Fitting an antibody to the charged face of a HicA toxin

A protein surface crowded with charged and polar groups poses an awkward chemical problem. Water already satisfies those groups, so a binder has to replace the hydrogen bonds it displaces while finding some nonpolar surface to bury. The site here, on an addiction module toxin of the HicA family from Pirellulaceae, was of this kind: arginines and aspartates on strands and loops, next to a small hydrophobic patch.

The target sequence: MGNQPQLPAREVIRKLKTFGFEKDRQKGSHVVMRNDSTGRSVTIPDHGNKPIRKGTLNSILRQSGVDPDAFWNA

The starting antibody Fv: VH: QVQLVESGGNVVQPGRSLRLSCTASGFSFSSYDIHWVRQAPDKGLEWVAIISNKAYMKFYADSVKGRFTISRDNSKDTLYLQMNSLRAEDTAVYYCAKMIGGKVPPRSKDVWGQGTTVTVSS VL: DIQMTQSPSTLSASVGDRVTITCRASQSVKDSLAWYQQKPGKAPKLLIYKASTLASGVPSRFSGSGSGTEFTLTISGLQPDDFATYYCQQKYDSFTFGQGTKVEIK

Predicted starting complex, target first:
Amino acid sequence: MGNQPQLPAREVIRKLKTFGFEKDRQKGSHVVMRNDSTGRSVTIPDHGNKPIRKGTLNSILRQSGVDPDAFWNA
Amino acid sequence: QVQLVESGGNVVQPGRSLRLSCTASGFSFSSYDIHWVRQAPDKGLEWVAIISNKAYMKFYADSVKGRFTISRDNSKDTLYLQMNSLRAEDTAVYYCAKMIGGKVPPRSKDVWGQGTTVTVSS
Amino acid sequence: DIQMTQSPSTLSASVGDRVTITCRASQSVKDSLAWYQQKPGKAPKLLIYKASTLASGVPSRFSGSGSGTEFTLTISGLQPDDFATYYCQQKYDSFTFGQGTKVEIK
Repeated sequence: MGNQPQLPAREVIRKLKTFGFEKDRQKGSHVVMRNDSTGRSVTIPDHGNKPIRKGTLNSILRQSGVDPDAFWNA
Repeated sequence: QVQLVESGGNVVQPGRSLRLSCTASGFSFSSYDIHWVRQAPDKGLEWVAIISNKAYMKFYADSVKGRFTISRDNSKDTLYLQMNSLRAEDTAVYYCAKMIGGKVPPRSKDVWGQGTTVTVSS
Repeated sequence: DIQMTQSPSTLSASVGDRVTITCRASQSVKDSLAWYQQKPGKAPKLLIYKASTLASGVPSRFSGSGSGTEFTLTISGLQPDDFATYYCQQKYDSFTFGQGTKVEIK
């Protein structure tokens, strides 16, 4: 539980932008990011400084297809 | 001249492995995501896999997931497809392609290779 | 995966005809739809991207329309060079192709 850094939405969004994701649209508190070249979209719950739940972050990473090591080092 | 050239197609028995290569020239290979697409004899086109420009993202069609691995060596401007546990239904012409994305293609155009033929039969 | 269904599967036409091919997606792909032409023994050639944008070097008799789930490729004034197989491809999620439409001489 305490071994992984806790990331707010803005940091997840920033990291995903380095892999070609861009904000596509927003649905309430949910930001949809899309990489047009790979055809992948992910949804990021944006609750300000509140960290994204670990399970939700794992799902975001899986859907994005970004190599986990590359993501954390971004 | 902008070009992609596939190689490595062969006739192999089911269960065997084969590695395809695709060499790029005339454009900045490392700037683009590249796809593999296949076409079985007398059949339609089937998307197989994509690899992102720096190889940090890879996706596969369900039909090949777990058996095929896409990779690239940007220092050699070369794309690869490692095909393991080959089946008769993998028999096809395999193309590599730089495809126009969906949204913002300034100066984008498709580049397709001529294809390389893989035949999997007993 | 998003299913792409083309109709018709085969179409007989004469030079000069106006032909229409339709493509339906199982869920919205917005405008992320391309049309390809393929002749036997050759790689596919891009005709239309983003549903309606003509690719470089493609004759203006080709046009595309639609968005969301319903798309149309139209060839106005069919030429001998246009007898080929046509595929739609969605690029919204996982790059699925339609099954193809063969346009042949009547």

HC and LC mark the binder's heavy and light chains, and residues without either label belong to the target. Numbering runs sequentially along each chain and follows no antibody scheme. All structures and effects were computed, and none was measured by experiment.

In the starting model, CDR-H2 lay across F19, T38 and the stretch from S64 to A70. CDR-L3 met R34, T38 and R40, while the other contacting loops reached D24, D36 and S37. Each mutant was built on the best design so far and compared with it.

The first mutant, Y to I at HC position 56, showed a loss in predicted affinity. This CDR-H2 tyrosine had rested against F19 and A70, and its backbone had hydrogen bonded to that of D67. With isoleucine, the complex could not be modelled reliably. Hydrophobicity alone was apparently not enough, perhaps because a branched side chain cannot mimic a flat ring.

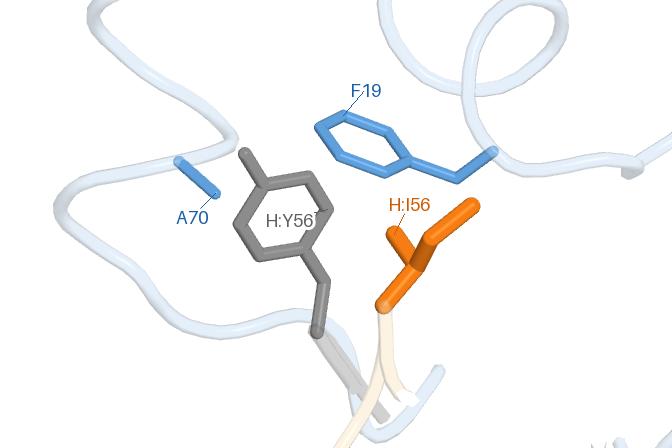
Y to I at HC position 56 near F19 and A70, with the old side chain in gray, the new one in orange and target residues in blue. Each close-up shows one of several predicted models, with close polar atoms joined by dashes; the text goes by what most predictions agree on, which may be fewer bonds.

With D to R at HC position 33, S to T at HC position 52 and Y to T at LC position 92, predicted binding came out weaker. HC D33 had hydrogen bonded to S37, HC S52 had grazed T38, and LC Y92 had leaned on R34 and made a backbone hydrogen bond to it. The mutant's placement was uncertain, and the charge reversal, added methyl group and lost ring could not be judged separately.

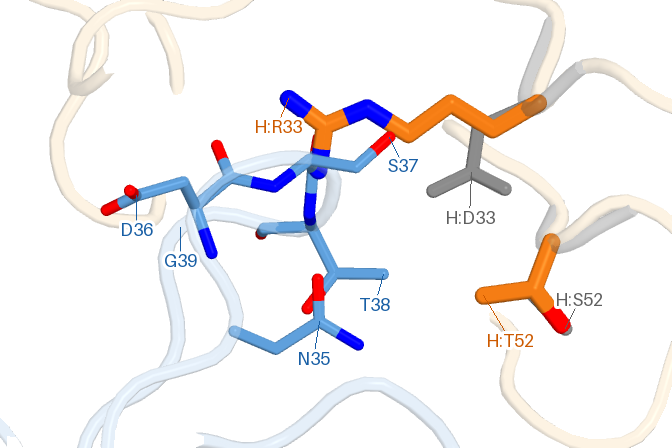
D to R at HC position 33 and S to T at HC position 52, laid onto the earlier design's pose beside N35 through G39.

Introducing Y to S at HC position 56 decreased the predicted affinity. No dependable binding mode emerged. Serine offers a hydroxyl, as tyrosine does, but is probably too short to cover F19 and A70, which again pointed to the ring.

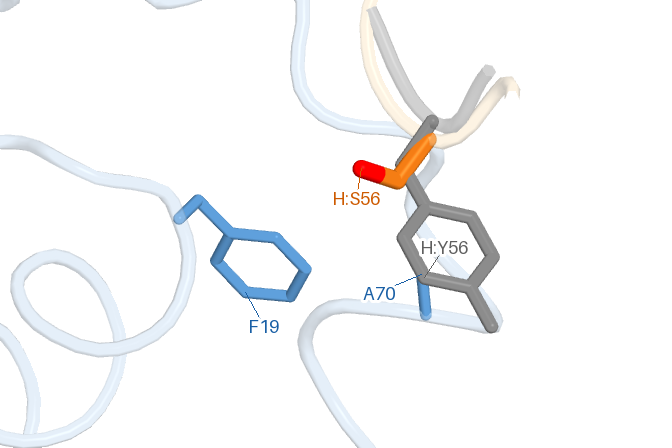
Y to S at HC position 56, with F19 and A70.

Changing F to Y at LC position 95 gave a loss in predicted affinity. The phenylalanine, in CDR-L3, had sat against T38, and the tyrosine version found no convincing position on the target. The only addition was a hydroxyl, which may have lacked room or a hydrogen bonding partner.

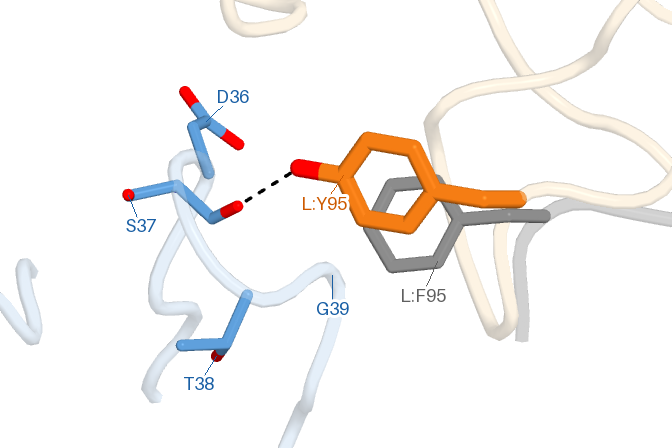
F to Y at LC position 95, beside D36, S37, T38 and G39.

With M to I at HC position 57, predicted binding came out stronger, and this became the best design so far. Methionine had touched F19, T38, G65 and V66. Isoleucine gave up F19 but kept the rest, and nearby HC F59 gained contact with Q63. A compact, less flexible side chain may have settled more easily between the target's loops.

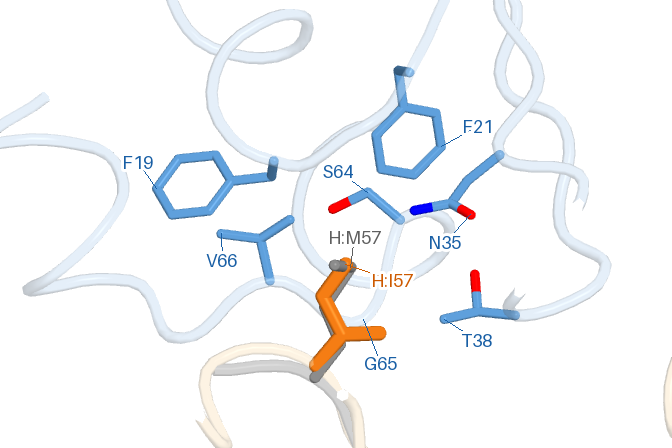
M to I at HC position 57, with residues including F19, T38, G65 and V66.

Introducing I to Y at HC position 57 sharply decreased the predicted affinity. Isoleucine had nestled among T38, G65 and V66, whereas tyrosine left the docking unresolved. That space was probably too tight for a rigid ring.

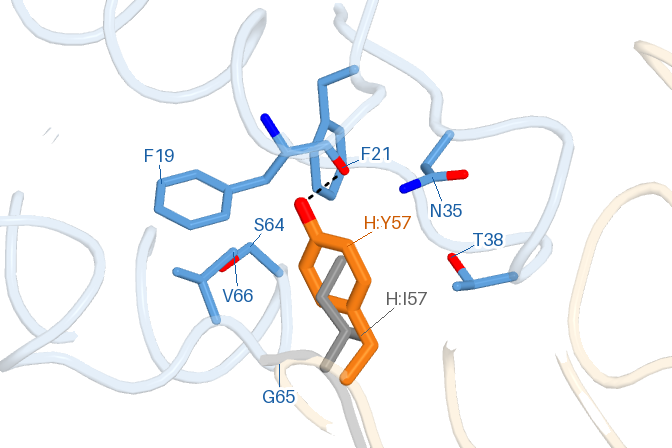
I to Y at HC position 57, with residues including T38, G65 and V66.

A mutant combining Y to G at HC position 56, Y to T at LC position 92 and F to V at LC position 95 showed a large loss in predicted affinity. It removed the rings that had met F19 and A70, R34, and T38, respectively, and yielded no trustworthy complex. Lost packing was a plausible cause, though no single mutation could be blamed.

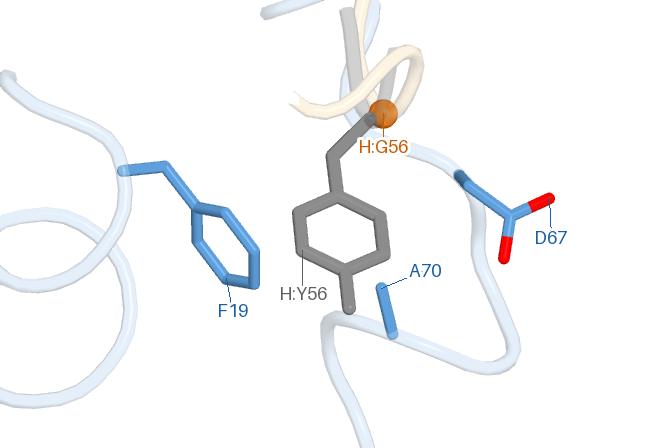
Y to G at HC position 56, laid onto the earlier design's pose near F19, D67 and A70.

With I to V at HC position 57, predicted binding came out about equal to the best design so far, so isoleucine stayed. Valine held T38 and G65 but no longer reached V66, and HC F59 lost touch with T38, Q63 and S64. Those losses cost surprisingly little, suggesting that a compact branched shape mattered more than the full set of contacts.

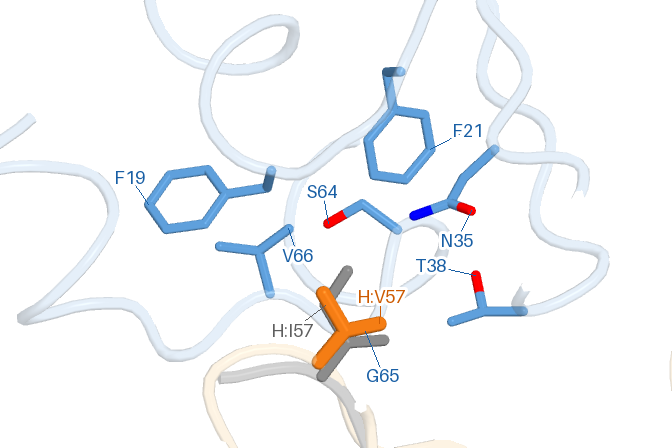
I to V at HC position 57, with residues including T38, G65 and V66.

Introducing S to D at HC position 52, F to Q at HC position 59 and G to N at HC position 102 decreased the predicted affinity. HC F59 had spanned T38, R40, Q63, S64 and G65, but glutamine met only R40. The salt bridge from LC D93 to R40 also disappeared, although HC K58 gained a backbone hydrogen bond to that arginine. HC positions 52 and 102 still only brushed T38 and D36, respectively. The visible damage centred on HC position 59, but this mutant alone could not establish the cause.

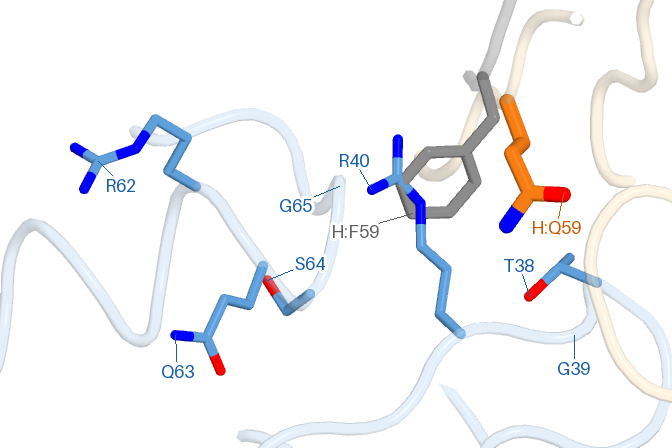
F to Q at HC position 59, with residues including T38, R40, Q63, S64 and G65.

Changing Y to F at LC position 92 left the predicted affinity about level, and tyrosine was retained. Phenylalanine kept both the contact with R34 and the backbone hydrogen bond to it. An aromatic face is a good partner for arginine, and the hydroxyl seemed dispensable in this design.

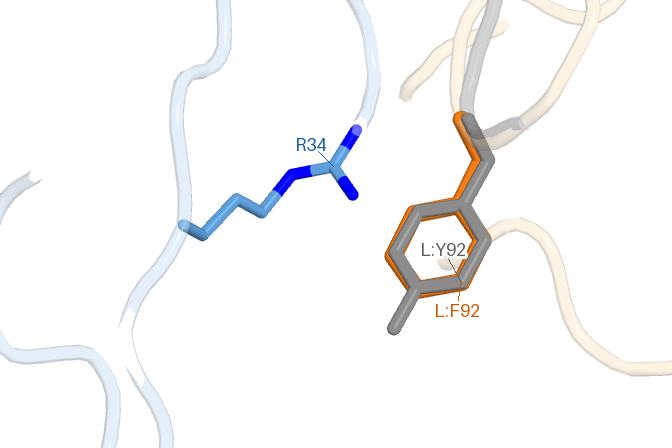
Y to F at LC position 92, next to R34.

With F to Q at HC position 59 on its own, predicted binding came out weaker. The ring's broad contact with R40 and its surroundings gave way to an uncertain model. This mutation was therefore enough to cause a loss, probably because a flexible amide covers that surface poorly.

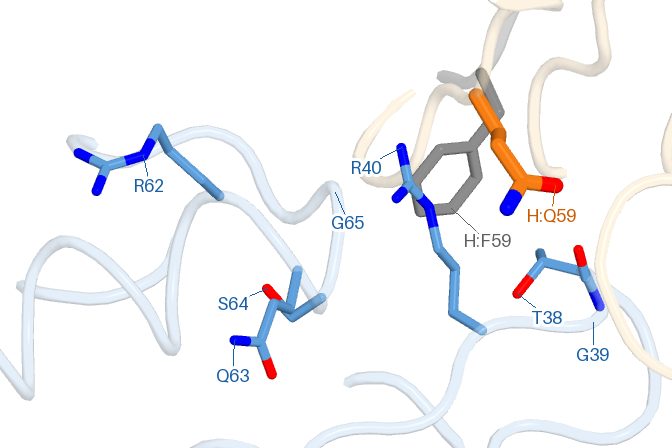
F to Q at HC position 59 alone, near T38 through R40 and R62 through G65.

Introducing S to Y at HC position 52 greatly decreased the predicted affinity. Serine had only skimmed T38, and with tyrosine no credible arrangement of the complex was found. A light contact need not mean spare room, and the ring probably crowded the target's loop or the binder's own residues.

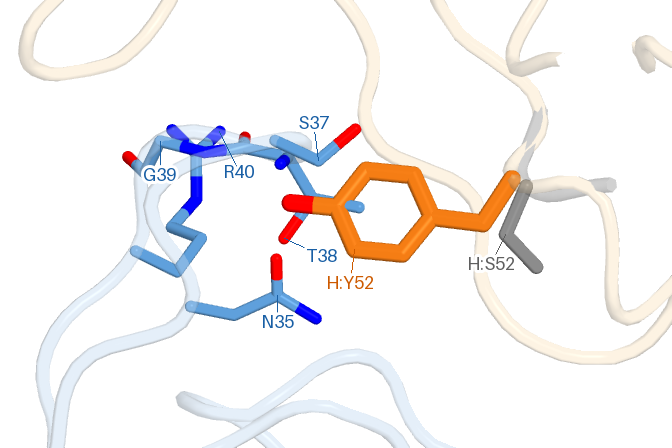
S to Y at HC position 52, laid onto the earlier design's pose near N35, S37, T38, G39 and R40.

The mutant with F to S at HC position 59 showed a loss in predicted affinity. Serine touched R40 and hydrogen bonded to it, but gave up the ring's contacts with T38 and Q63 through G65. The salt bridge from LC D93 to R40 vanished again. The new hydrogen bond apparently could not repay these losses, and the ring may also have helped hold R40 in place.

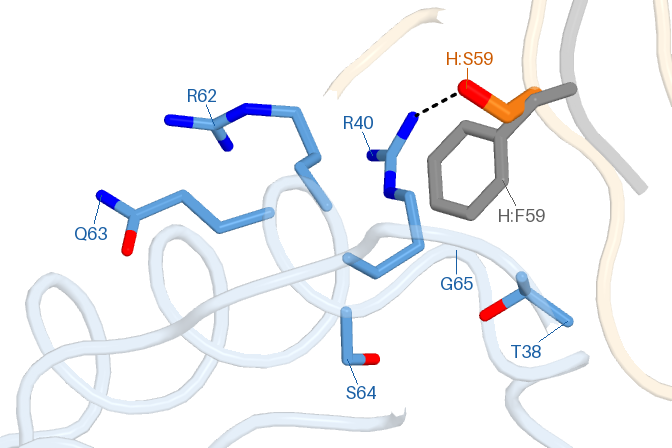
F to S at HC position 59, with T38, R40 and R62 through G65.

With D to I at HC position 33, F to Y at HC position 59 and D to P at LC position 93, predicted binding came out far weaker. The aspartates that had bonded to S37 and R40 were gone, and the ring beside R40 now carried a hydroxyl. Proline could also have distorted CDR-L3. Without a reliable structure, the contributions could not be untangled.

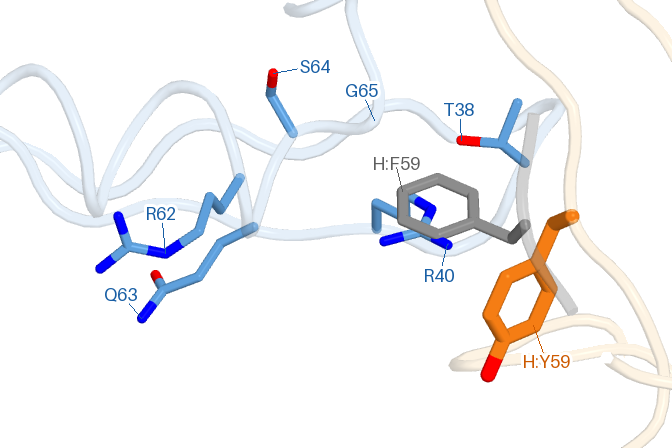
F to Y at HC position 59, with T38, R40 and R62 through G65.

Introducing S to L at LC position 94 greatly increased the predicted affinity, making this the best design so far. Serine had made only glancing contact with G39 and R40. With leucine, the CDR-L3 backbone hydrogen bonded to the backbone of G39, while HC F59 let go of T38. Leucine's side chain cannot make that bond, so it probably helped indirectly, by favoring a loop shape that lined up with the target's strand.

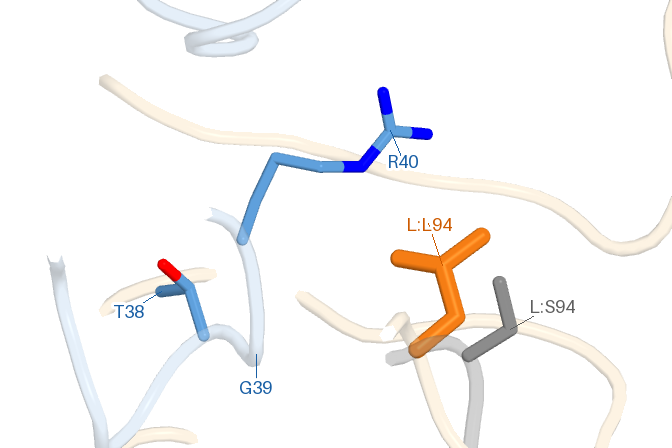
S to L at LC position 94, beside T38, G39 and R40.

Changing K to Q at LC position 91 gave a large loss in predicted affinity. The backbone hydrogen bond to R34 survived. Elsewhere, HC I57 lost T38 and LC F95 lost G39, while HC F59 regained T38 and LC L94 reached R40. These mixed shifts did not explain so large a drop, though lysine may have been supporting the binder's own loops.

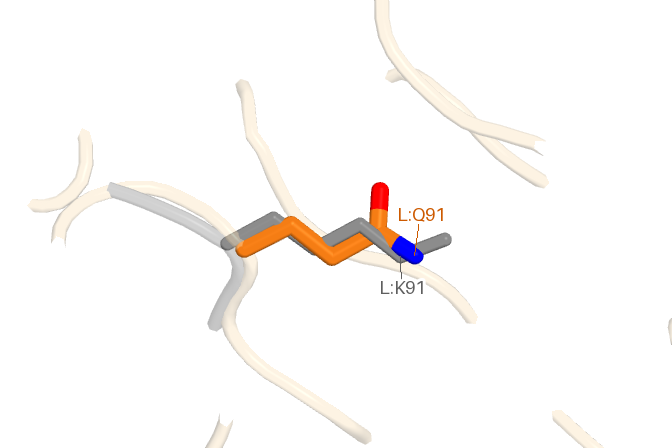
K to Q at LC position 91, with no target residue close enough to be drawn.

With F to E at LC position 95, predicted binding came out far weaker. The ring had been covering T38 and G39, whereas glutamate made no lasting contact with the target. LC L94 picked up R40, which did not compensate. A carboxylate is costly to strip of water, and this uncharged spot probably offered it little in return.

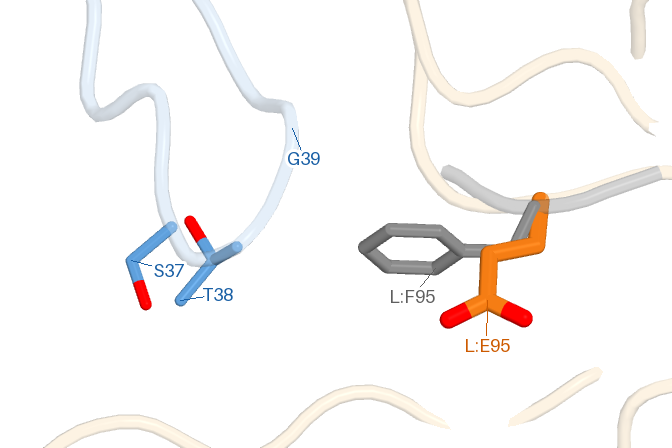
F to E at LC position 95, near S37, T38 and G39.

Introducing Y to H at HC position 56, K to R at LC position 30 and S to Y at LC position 32 increased the predicted affinity, and all three were kept. Histidine preserved the contacts with F19 and A70 and the backbone bond to D67, consistent with a preference for a flat ring. In CDR-L1, arginine restored a salt bridge to D24 that lysine had made at the start but since lost, while remaining near the like charge of R25. LC Y32 lay against R34, where serine had made no consistent contact. LC Y92 also gained a hydrogen bond to R25, and LC L94 met R40. The gain belonged to the combination, since none of these mutations was tested alone.

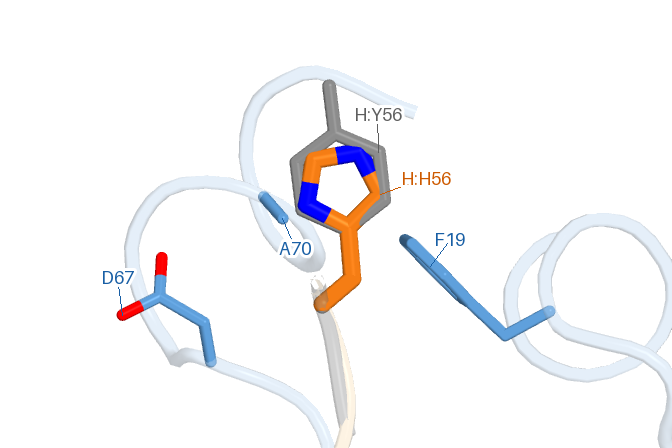
Y to H at HC position 56, with F19, D67 and A70.

That mutant was the best overall, with a confidently modelled interface and far stronger predicted binding than the start. It carried HC H56, HC I57, LC R30, LC Y32 and LC L94.

The final sequence: VH: QVQLVESGGNVVQPGRSLRLSCTASGFSFSSYDIHWVRQAPDKGLEWVAIISNKAHIKFYADSVKGRFTISRDNSKDTLYLQMNSLRAEDTAVYYCAKMIGGKVPPRSKDVWGQGTTVTVSS VL: DIQMTQSPSTLSASVGDRVTITCRASQSVRDYLAWYQQKPGKAPKLLIYKASTLASGVPSRFSGSGSGTEFTLTISGLQPDDFATYYCQQKYDLFTFGQGTKVEIK

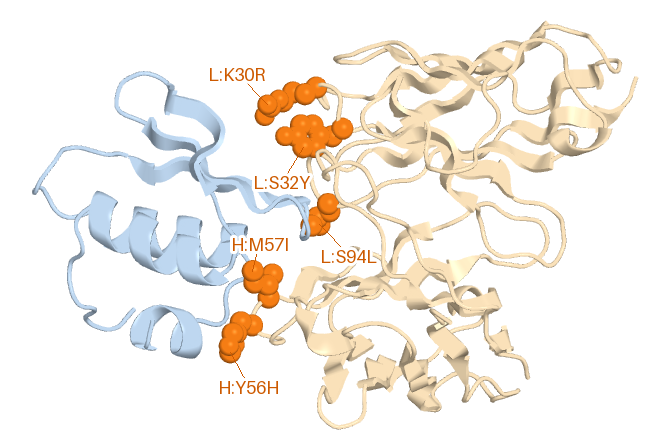
The final complex, with the target in pale blue, the binder in pale orange and side chains that differ from the start as orange spheres.

For this target, the predictions favored a closely fitted CDR-H2: a flat ring at HC position 56 against F19 and A70, isoleucine or valine at HC position 57 between T38 and G65, and phenylalanine at HC position 59 beside R40. In CDR-L3 they favored leucine at LC position 94, with its backbone paired to G39, along with phenylalanine at LC position 95, lysine at LC position 91 and either tyrosine or phenylalanine at LC position 92 against R34. The best model also paired HC D33 with S37, LC D93 with R40, LC R30 with D24 and LC Y32 with R34, though none of these positions was varied alone.

The predictions argued against tyrosine at HC positions 52 and 57, isoleucine or serine at HC position 56, glutamine or serine at HC position 59, glutamine at LC position 91, and a hydroxyl or negative charge at LC position 95. Despite all the charge on this site, they favored well-fitted rings and branched hydrophobic side chains at its centre, supported by backbone hydrogen bonds.